Researcher: The target is an NADPH-dependent FMN reductase-like domain-containing protein. Its site mixes greasy helix side chains with charged residues and a strand's polar backbone. How can a nanobody cover the greasy parts while satisfying the polar ones?

Target: MPLTAFALNCSLKASNDREKSSTDRLLADVLAALMQYDVKGEIVRALSHDIKPGVLSDMGEGDDWPKLRKKILAADIFVLGLPIWLGQPSSVAKRVLERMDAFLEETDDRGRMPAAGKVALVAIVGNEDGAHHCHAECFQALNDVGFTIPANGGVYWVGEAMEDVNYVDLPATPEKVSGAIEMAASNAAHLAGLLKDQGYSGVSG

Starting nanobody: QLQLVESGGGLVQAGGSMRLSCAASRNIDDFAMGWHRQAPGKQRELVAKILPDGTKYADSVKGRFTISRDNTKNTVYLQMNSLKVEDTAVYYCAAYEFFSAEEYWGQGTQVTVSS

Structure prediction before any mutation:
Amino acid sequence: MPLTAFALNCSLKASNDREKSSTDRLLADVLAALMQYDVKGEIVRALSHDIKPGVLSDMGEGDDWPKLRKKILAADIFVLGLPIWLGQPSSVAKRVLERMDAFLEETDDRGRMPAAGKVALVAIVGNEDGAHHCHAECFQALNDVGFTIPANGGVYWVGEAMEDVNYVDLPATPEKVSGAIEMAASNAAHLAGLLKDQGYSGVSG
Amino acid sequence: QLQLVESGGGLVQAGGSMRLSCAASRNIDDFAMGWHRQAPGKQRELVAKILPDGTKYADSVKGRFTISRDNTKNTVYLQMNSLKVEDTAVYYCAAYEFFSAEEYWGQGTQVTVSS
Repeated sequence: MPLTAFALNCSLKASNDREKSSTDRLLADVLAALMQYDVKGEIVRALSHDIKPGVLSDMGEGDDWPKLRKKILAADIFVLGLPIWLGQPSSVAKRVLERMDAFLEETDDRGRMPAAGKVALVAIVGNEDGAHHCHAECFQALNDVGFTIPANGGVYWVGEAMEDVNYVDLPATPEKVSGAIEMAASNAAHLAGLLKDQGYSGVSG
Repeated sequence: QLQLVESGGGLVQAGGSMRLSCAASRNIDDFAMGWHRQAPGKQRELVAKILPDGTKYADSVKGRFTISRDNTKNTVYLQMNSLKVEDTAVYYCAAYEFFSAEEYWGQGTQVTVSS
């Protein structure tokens, strides 16, 4: 069966925002690269959903996390996209990672979490340093809740703080970013295919 | 909703050239665009894709066909050179939108290559 991807844009912009999102563009570049491996993907802005704080799979009335959780777990490849703010992942990204804590208690009879066998990529944009810090935080959290991080699983673009040029405004994707995206997509599709064919064995109870 | 209208098809002699156009009803910057074809009795197959950061071609058309886009006209082109009889097919323009996970298809344009 063909692989699928789901990308979550954790910028501070909702879907109705007239301004284009650099995170959306980077995620589209990643999904376009994955499409070369017959992986179809979808991008959703996290702030188009009301993600209540908490560590349960459903925090009750008004919580849209269950809808996003379903999309994340239906895909073979999850792409977490976020901007850098004050050297850190966006607060929206952090909220998403916190809601995934519930996966730790949702194991099957062999101890496998729902994200076991799924691959995650992390895509970072910003106009300040901090991309590798954001990767480190996100990789650790995603791995803790069951995702597999492929080699080269982090991509990023960092512009200059004093210039009025954002990733979304660039006339073309820079070659270094394109090359990183191509490697990330190739490795993610390869690994997701292997895990879909022969997933983790887990541990007998 | 996105509408795609192909044009430029017709009859051409083997060895000749032809250019197909696909006009989109709105901005296509965020779409993966492509050309597919279906020969009589065969399944529809990819011919070329144009993505934000690259192009991909079927092996049978590499070096002969070129996909390009004009953002100011919301139009995608397929330049077909050194045409062969086996290129005879209905050619379809296709678009995929990552933000809705929707596919859009044109009605197709016939290309006939005579020997």

Modeller: Every structure and binding verdict here comes from computation, not experiment. Numbering runs sequentially along each chain, without an antibody scheme.

Researcher: The first mutant changes leucine 51 to phenylalanine in CDR2 and alanine 101 to tyrosine in CDR3. Leu51 touches target Met35 and Gln36; Ala101 touches Glu42.

Modeller: The pair is expected to reduce affinity sharply, leaving no reliable pose. Either ring might crowd the interface.

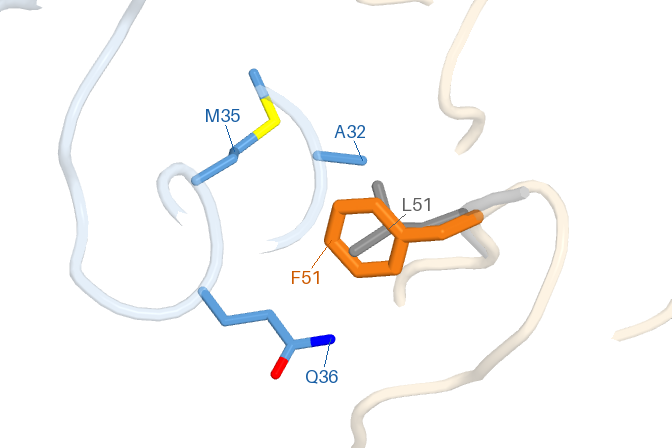
Leucine 51 to phenylalanine, overlaid on the starting pose near Met35 and Gln36 (old side chain gray, new orange, target blue). Here and below, any dashes link polar atoms that lie close in one sampled model; the text goes by what most predictions agree on, which may be fewer bonds.

Researcher: What about tyrosine 96 to leucine in CDR3? Tyr96 rests on target Met35 and Lys40 and hydrogen-bonds to Gly41's backbone.

Modeller: A large reduction in affinity is expected, and placement becomes uncertain. Leucine's side chain cannot make that hydrogen bond, which probably matters.

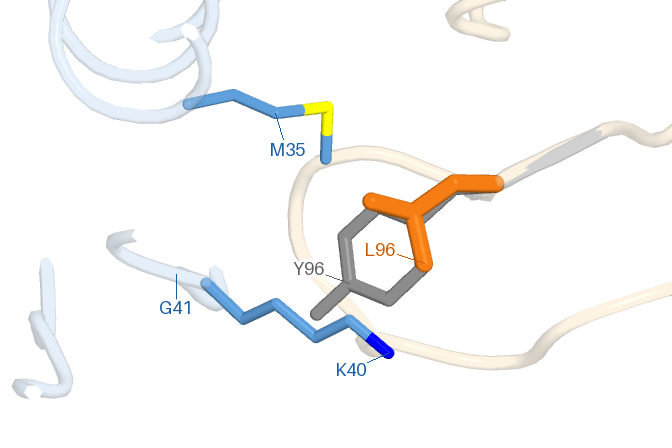
Tyrosine 96 to leucine, overlaid near target Lys40 and Gly41.

Researcher: And glutamate 103 to tryptophan? This CDR3 glutamate forms a salt bridge with target Lys40.

Modeller: That is expected to reduce affinity greatly. No dependable pose emerges, perhaps because a bulky neutral ring replaces the complementary charge.

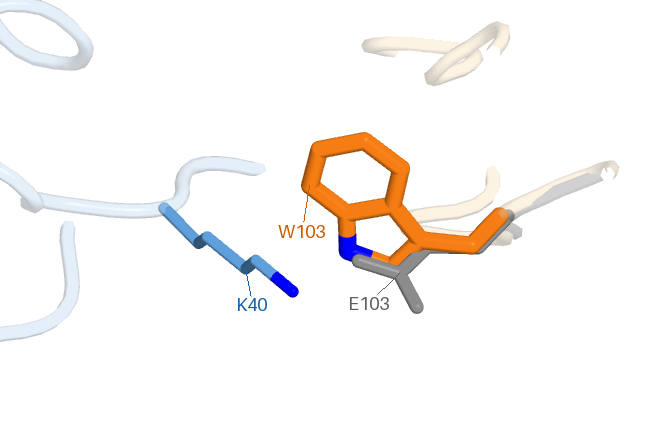
Glutamate 103 to tryptophan, overlaid near target Lys40.

Researcher: Take tyrosine 96 to asparagine with phenylalanine 98 to leucine. Phe98 contacts target Leu31, Ala32, Met35 and Ile43, pairing backbones with Ile43.

Modeller: Expected affinity falls steeply, with no settled pose. The shorter side chains may not span helix and strand, though their effects are inseparable.

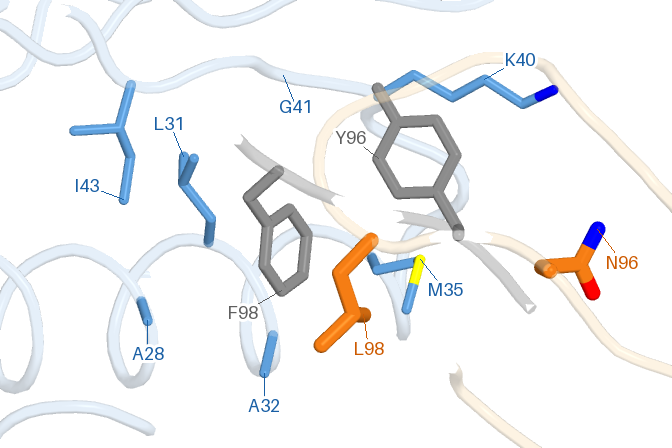
Tyrosine 96 to asparagine and phenylalanine 98 to leucine, near target Met35 and Ile43.

Researcher: Phe99 in CDR3 lies against target Asp24 and Ile43. What does phenylalanine 99 to tyrosine do?

Modeller: It is expected to reduce affinity severely. Burying a hydroxyl could be costly, but there is no trustworthy pose to check.

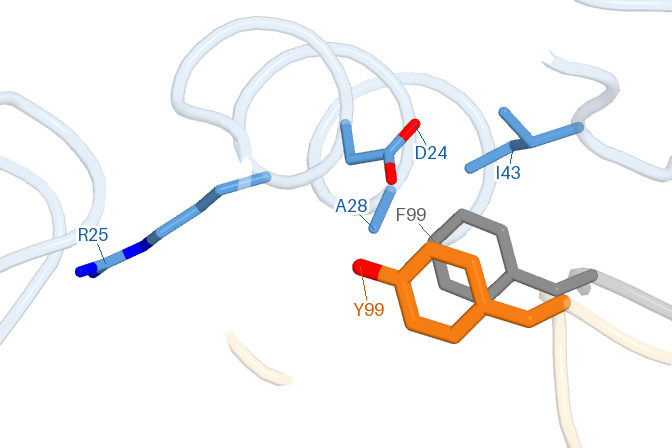
Phenylalanine 99 to tyrosine, near target Asp24 and Ile43.

Researcher: How about tyrosine 96 to alanine with phenylalanine 98 to isoleucine, both facing the target's strand?

Modeller: Much weaker binding is predicted, without a clear placement. Removing both rings probably sacrifices too much packing.

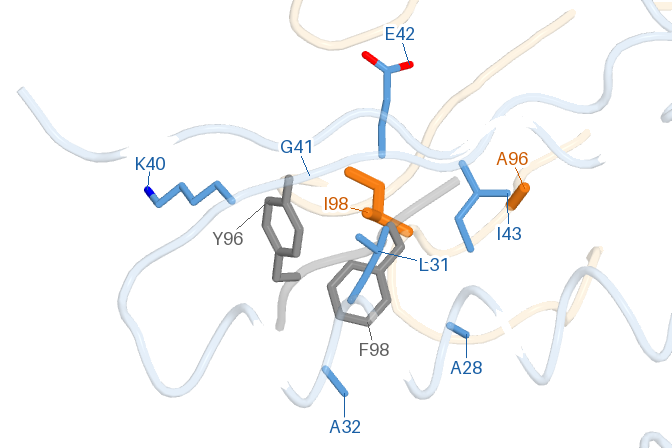
Tyrosine 96 to alanine and phenylalanine 98 to isoleucine, near target Gly41 and Ile43.

Researcher: And phenylalanine 99 to methionine with alanine 101 to methionine, where the originals cover target Asp24, Ile43 and Glu42?

Modeller: Together they are expected to reduce affinity greatly, and the pose is unresolved. Flexible chains may substitute poorly for a flat ring and a compact methyl.

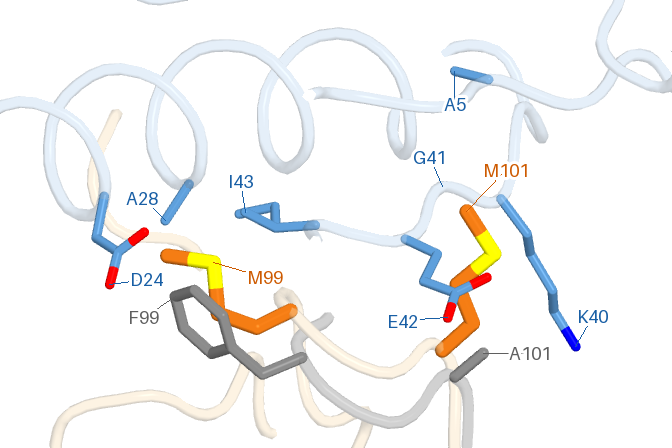
Phenylalanine 99 and alanine 101 to methionine, overlaid near target Glu42 and Ile43.

Researcher: Tyrosine 96 to threonine puts a different hydroxyl-bearing residue opposite target Gly41. What happens?

Modeller: Predicted affinity drops far, with no convincing pose. Threonine is probably too short to replace the ring's contacts.

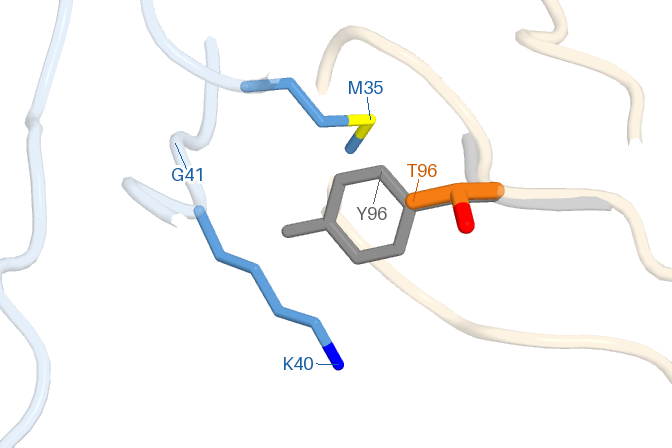
Tyrosine 96 to threonine, overlaid near target Lys40 and Gly41.

Researcher: Consider lysine 56 to isoleucine with tyrosine 96 to arginine. Lys56 in CDR2 grazes target Gln36, while Tyr96 leans on Lys40.

Modeller: This is expected to reduce affinity heavily, leaving placement uncertain. Arginine might repel target Lys40, but either mutation could be responsible.

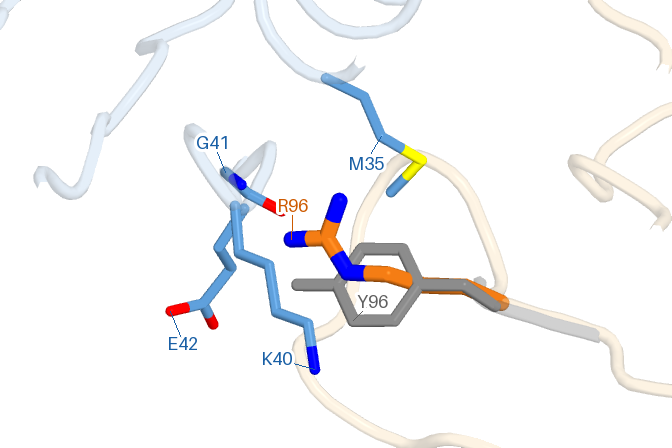
Tyrosine 96 to arginine, overlaid near target Lys40 and Gly41.

Researcher: What of glycine 54 to arginine? This CDR2 glycine has no consistent target contact.

Modeller: It is expected to enhance affinity, and this mutant replaces the start as the current lead. Arg54 reaches target Ala33 and Gln36 and forms a salt bridge with Glu182, while binder Lys49 meets Met35. The long side chain seems to recruit unused surface.

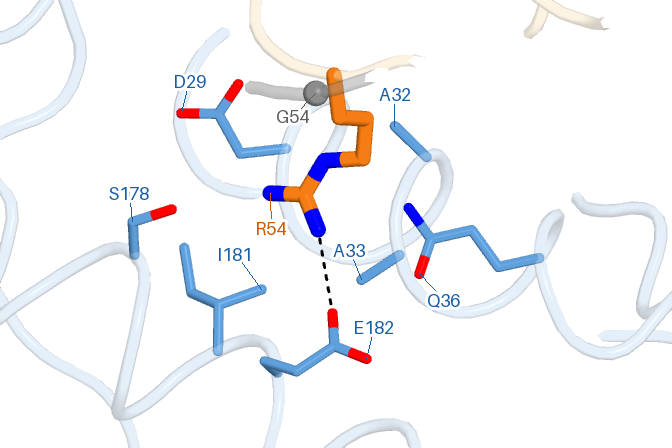
Glycine 54 to arginine, near target Ala33, Gln36 and Glu182.

Researcher: On that background, what about leucine 51 to phenylalanine with proline 52 to phenylalanine? Leu51 now touches target Ala32, and Pro52 has no lasting partner.

Modeller: Enhanced affinity is expected, so both join the current lead. Phe51 covers target Ala28 and Ala32, and Phe52 meets Arg25. Small helix alanines plausibly leave room for rings, though neither mutation earns sole credit. Phe51's earlier setback may reflect Tyr101 or the different background.

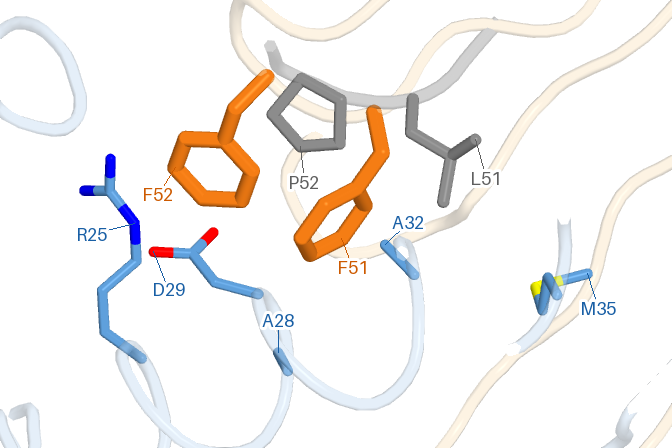
Leucine 51 and proline 52 to phenylalanine, near target Arg25, Ala28 and Ala32.

Researcher: And phenylalanine 98 to tyrosine? The ring currently touches target Ala28, Leu31, Ala32, Met35 and Ile43.

Modeller: That is expected to enhance affinity greatly, and the current lead takes it. Tyr98 contacts target Leu31, Gly41 and Ile43, keeping the backbone bond. Binder Phe51 gains Met35, Phe52 gains Ala28, and Lys49 forms a salt bridge with Asp38, while Arg54 loses Glu182 and Tyr96 loses Met35. The more polar ring may favor the strand, freeing the helix for CDR2.

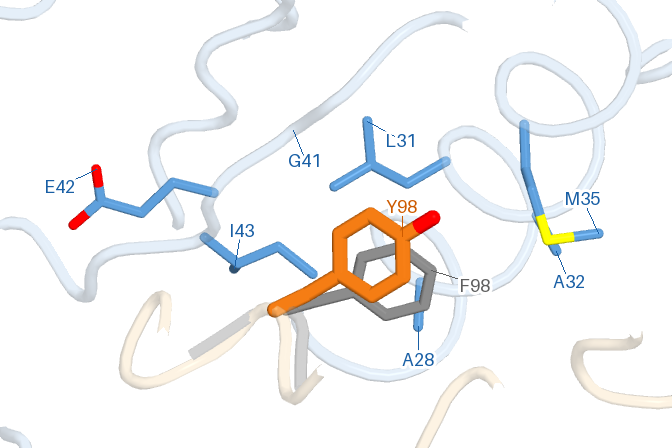
Phenylalanine 98 to tyrosine, near target Leu31, Gly41 and Ile43.

Researcher: What does tyrosine 98 to lysine do in that spot beside target Leu31 and Ile43?

Modeller: Expected affinity plunges, and no credible pose remains. A charged chain probably suits those greasy neighbors less than either ring does.

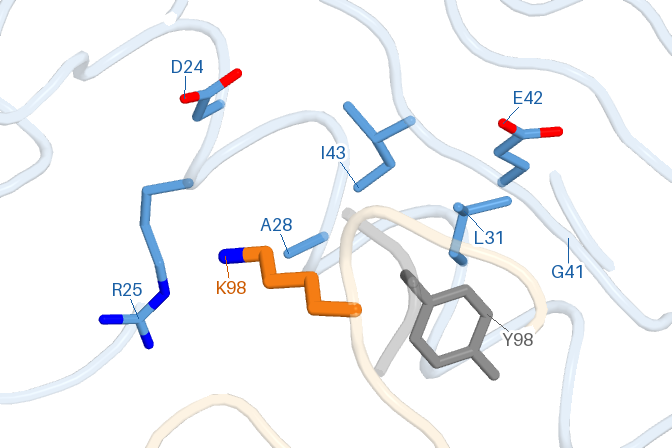
Tyrosine 98 to lysine, overlaid on the current lead's pose near target Leu31 and Ile43.

Researcher: Thr55 in CDR2 hydrogen-bonds through its backbone to target Gln36. How does threonine 55 to isoleucine fare?

Modeller: Affinity is expected to stay about level, so the current lead keeps threonine. The bond persists, presumably because it needs no particular side chain.

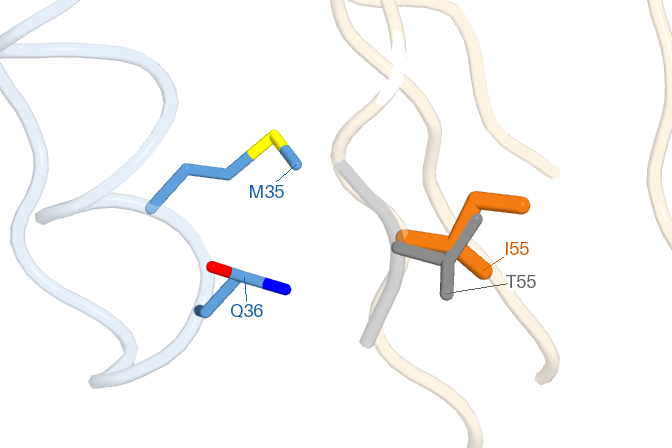
Threonine 55 to isoleucine, near target Met35 and Gln36.

Researcher: Suppose threonine 55 to isoleucine, by target Gln36, accompanies tyrosine 98 to phenylalanine, by Gly41 and Ile43.

Modeller: A large reduction in affinity is expected. Ile55 only grazes target Gln36, and Phe98 returns to Ala28, Ala32 and Met35. Binder Lys49, Phe51 and Phe52 lose their recent gains, although Arg54 regains Glu182. Since Ile55 alone is neutral, the missing tyrosine hydroxyl is the likely cause.

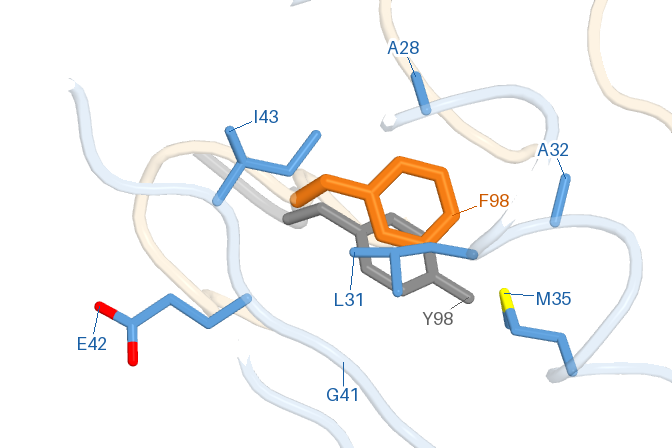
Tyrosine 98 to phenylalanine, near target Ala28, Ala32 and Met35.

Researcher: What about alanine 101 to glycine with glutamate 103 to arginine? Ala101 touches target Glu42, and Glu103 now just brushes Lys40.

Modeller: They are expected to reduce affinity sharply, with no reliable placement. Glycine may loosen the loop, or arginine may repel target Lys40.

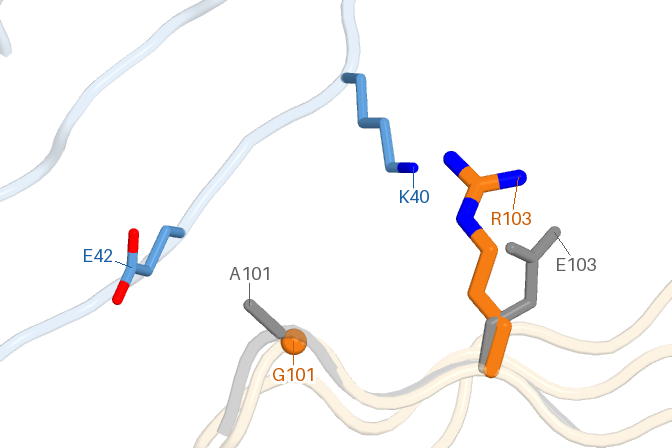
Alanine 101 to glycine and glutamate 103 to arginine, overlaid near target Lys40 and Glu42.

Researcher: And phenylalanine 52 to tryptophan? Phe52 sits against target Arg25, Ala28 and Asp29.

Modeller: Predicted affinity is much lower. Trp52 touches the same residues, while binder Arg54 trades its hydrogen bond to target Ser178's backbone for the Glu182 salt bridge. The larger ring may nudge CDR2, but the contacts hardly explain so large a loss.

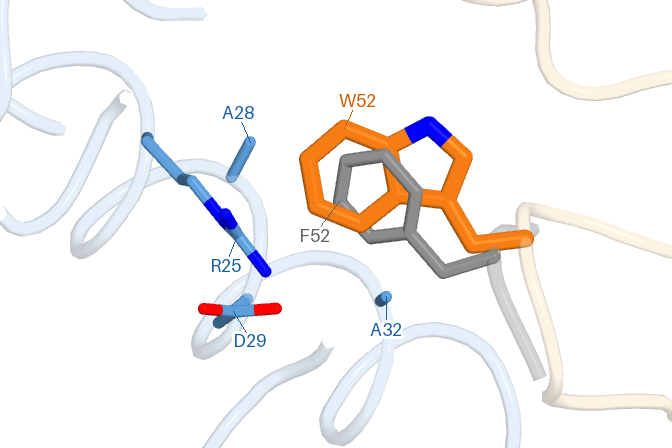
Phenylalanine 52 to tryptophan, near target Arg25, Ala28 and Asp29.

Researcher: How does phenylalanine 52 to tryptophan, on the target's helix, combine with tyrosine 98 to phenylalanine, by its strand?

Modeller: The combination is expected to reduce affinity greatly. Trp52 keeps the same neighbors, and Phe98 exchanges target Gly41 for Ala32 and Met35. That methionine gains binder Ala32 and Tyr96 but loses Phe51, and Arg54 leaves target Gln36 for Glu182. Both residues fare worse separately, so both probably contribute.

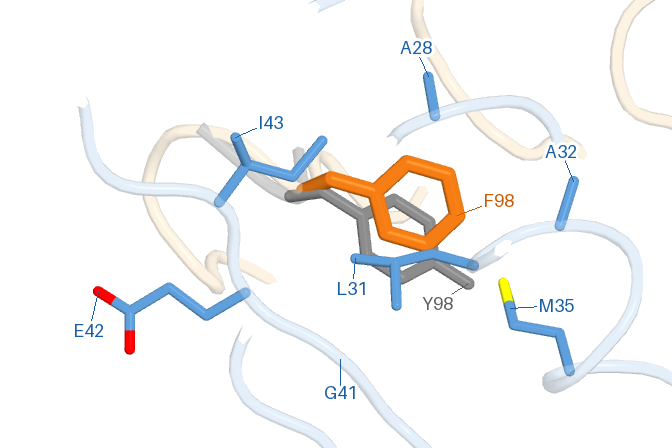
Tyrosine 98 to phenylalanine, near target Leu31, Met35 and Ile43.

Researcher: Which design ranks highest overall?

Modeller: The one carrying Phe51, Phe52, Arg54 and Tyr98, with a confidently modelled interface and far higher expected affinity than the start: QLQLVESGGGLVQAGGSMRLSCAASRNIDDFAMGWHRQAPGKQRELVAKIFFDRTKYADSVKGRFTISRDNTKNTVYLQMNSLKVEDTAVYYCAAYEYFSAEEYWGQGTQVTVSS

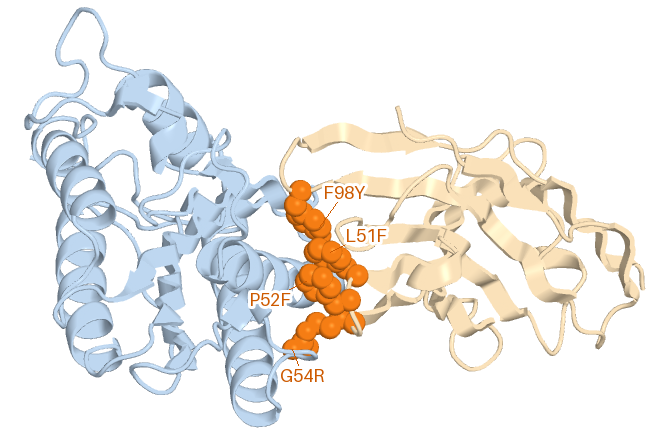
The final complex, with target pale blue, binder pale orange and side chains differing from the start as orange spheres.

Researcher: So what does this target want from a binder?

Modeller: The predictions favor an aromatic CDR3 along the target's strand: Tyr96 bonding to Gly41's backbone, Tyr98 pairing backbones with Ile43, and Phe99 against Asp24 and Ile43, with small Ala101 and acidic Glu103 retained. In CDR2 they favor phenylalanines at 51 and 52 over the helix, Arg54 reaching target Gln36 and Ser178, and lysines at 49 and 56 pairing with target Asp38. Position 55 tolerates isoleucine, and a salt bridge to target Glu182 appears dispensable. They disfavor nonaromatic residues at 96 or 98, removing the hydroxyl at 98 or adding one at 99, and tryptophan at 52 or 103.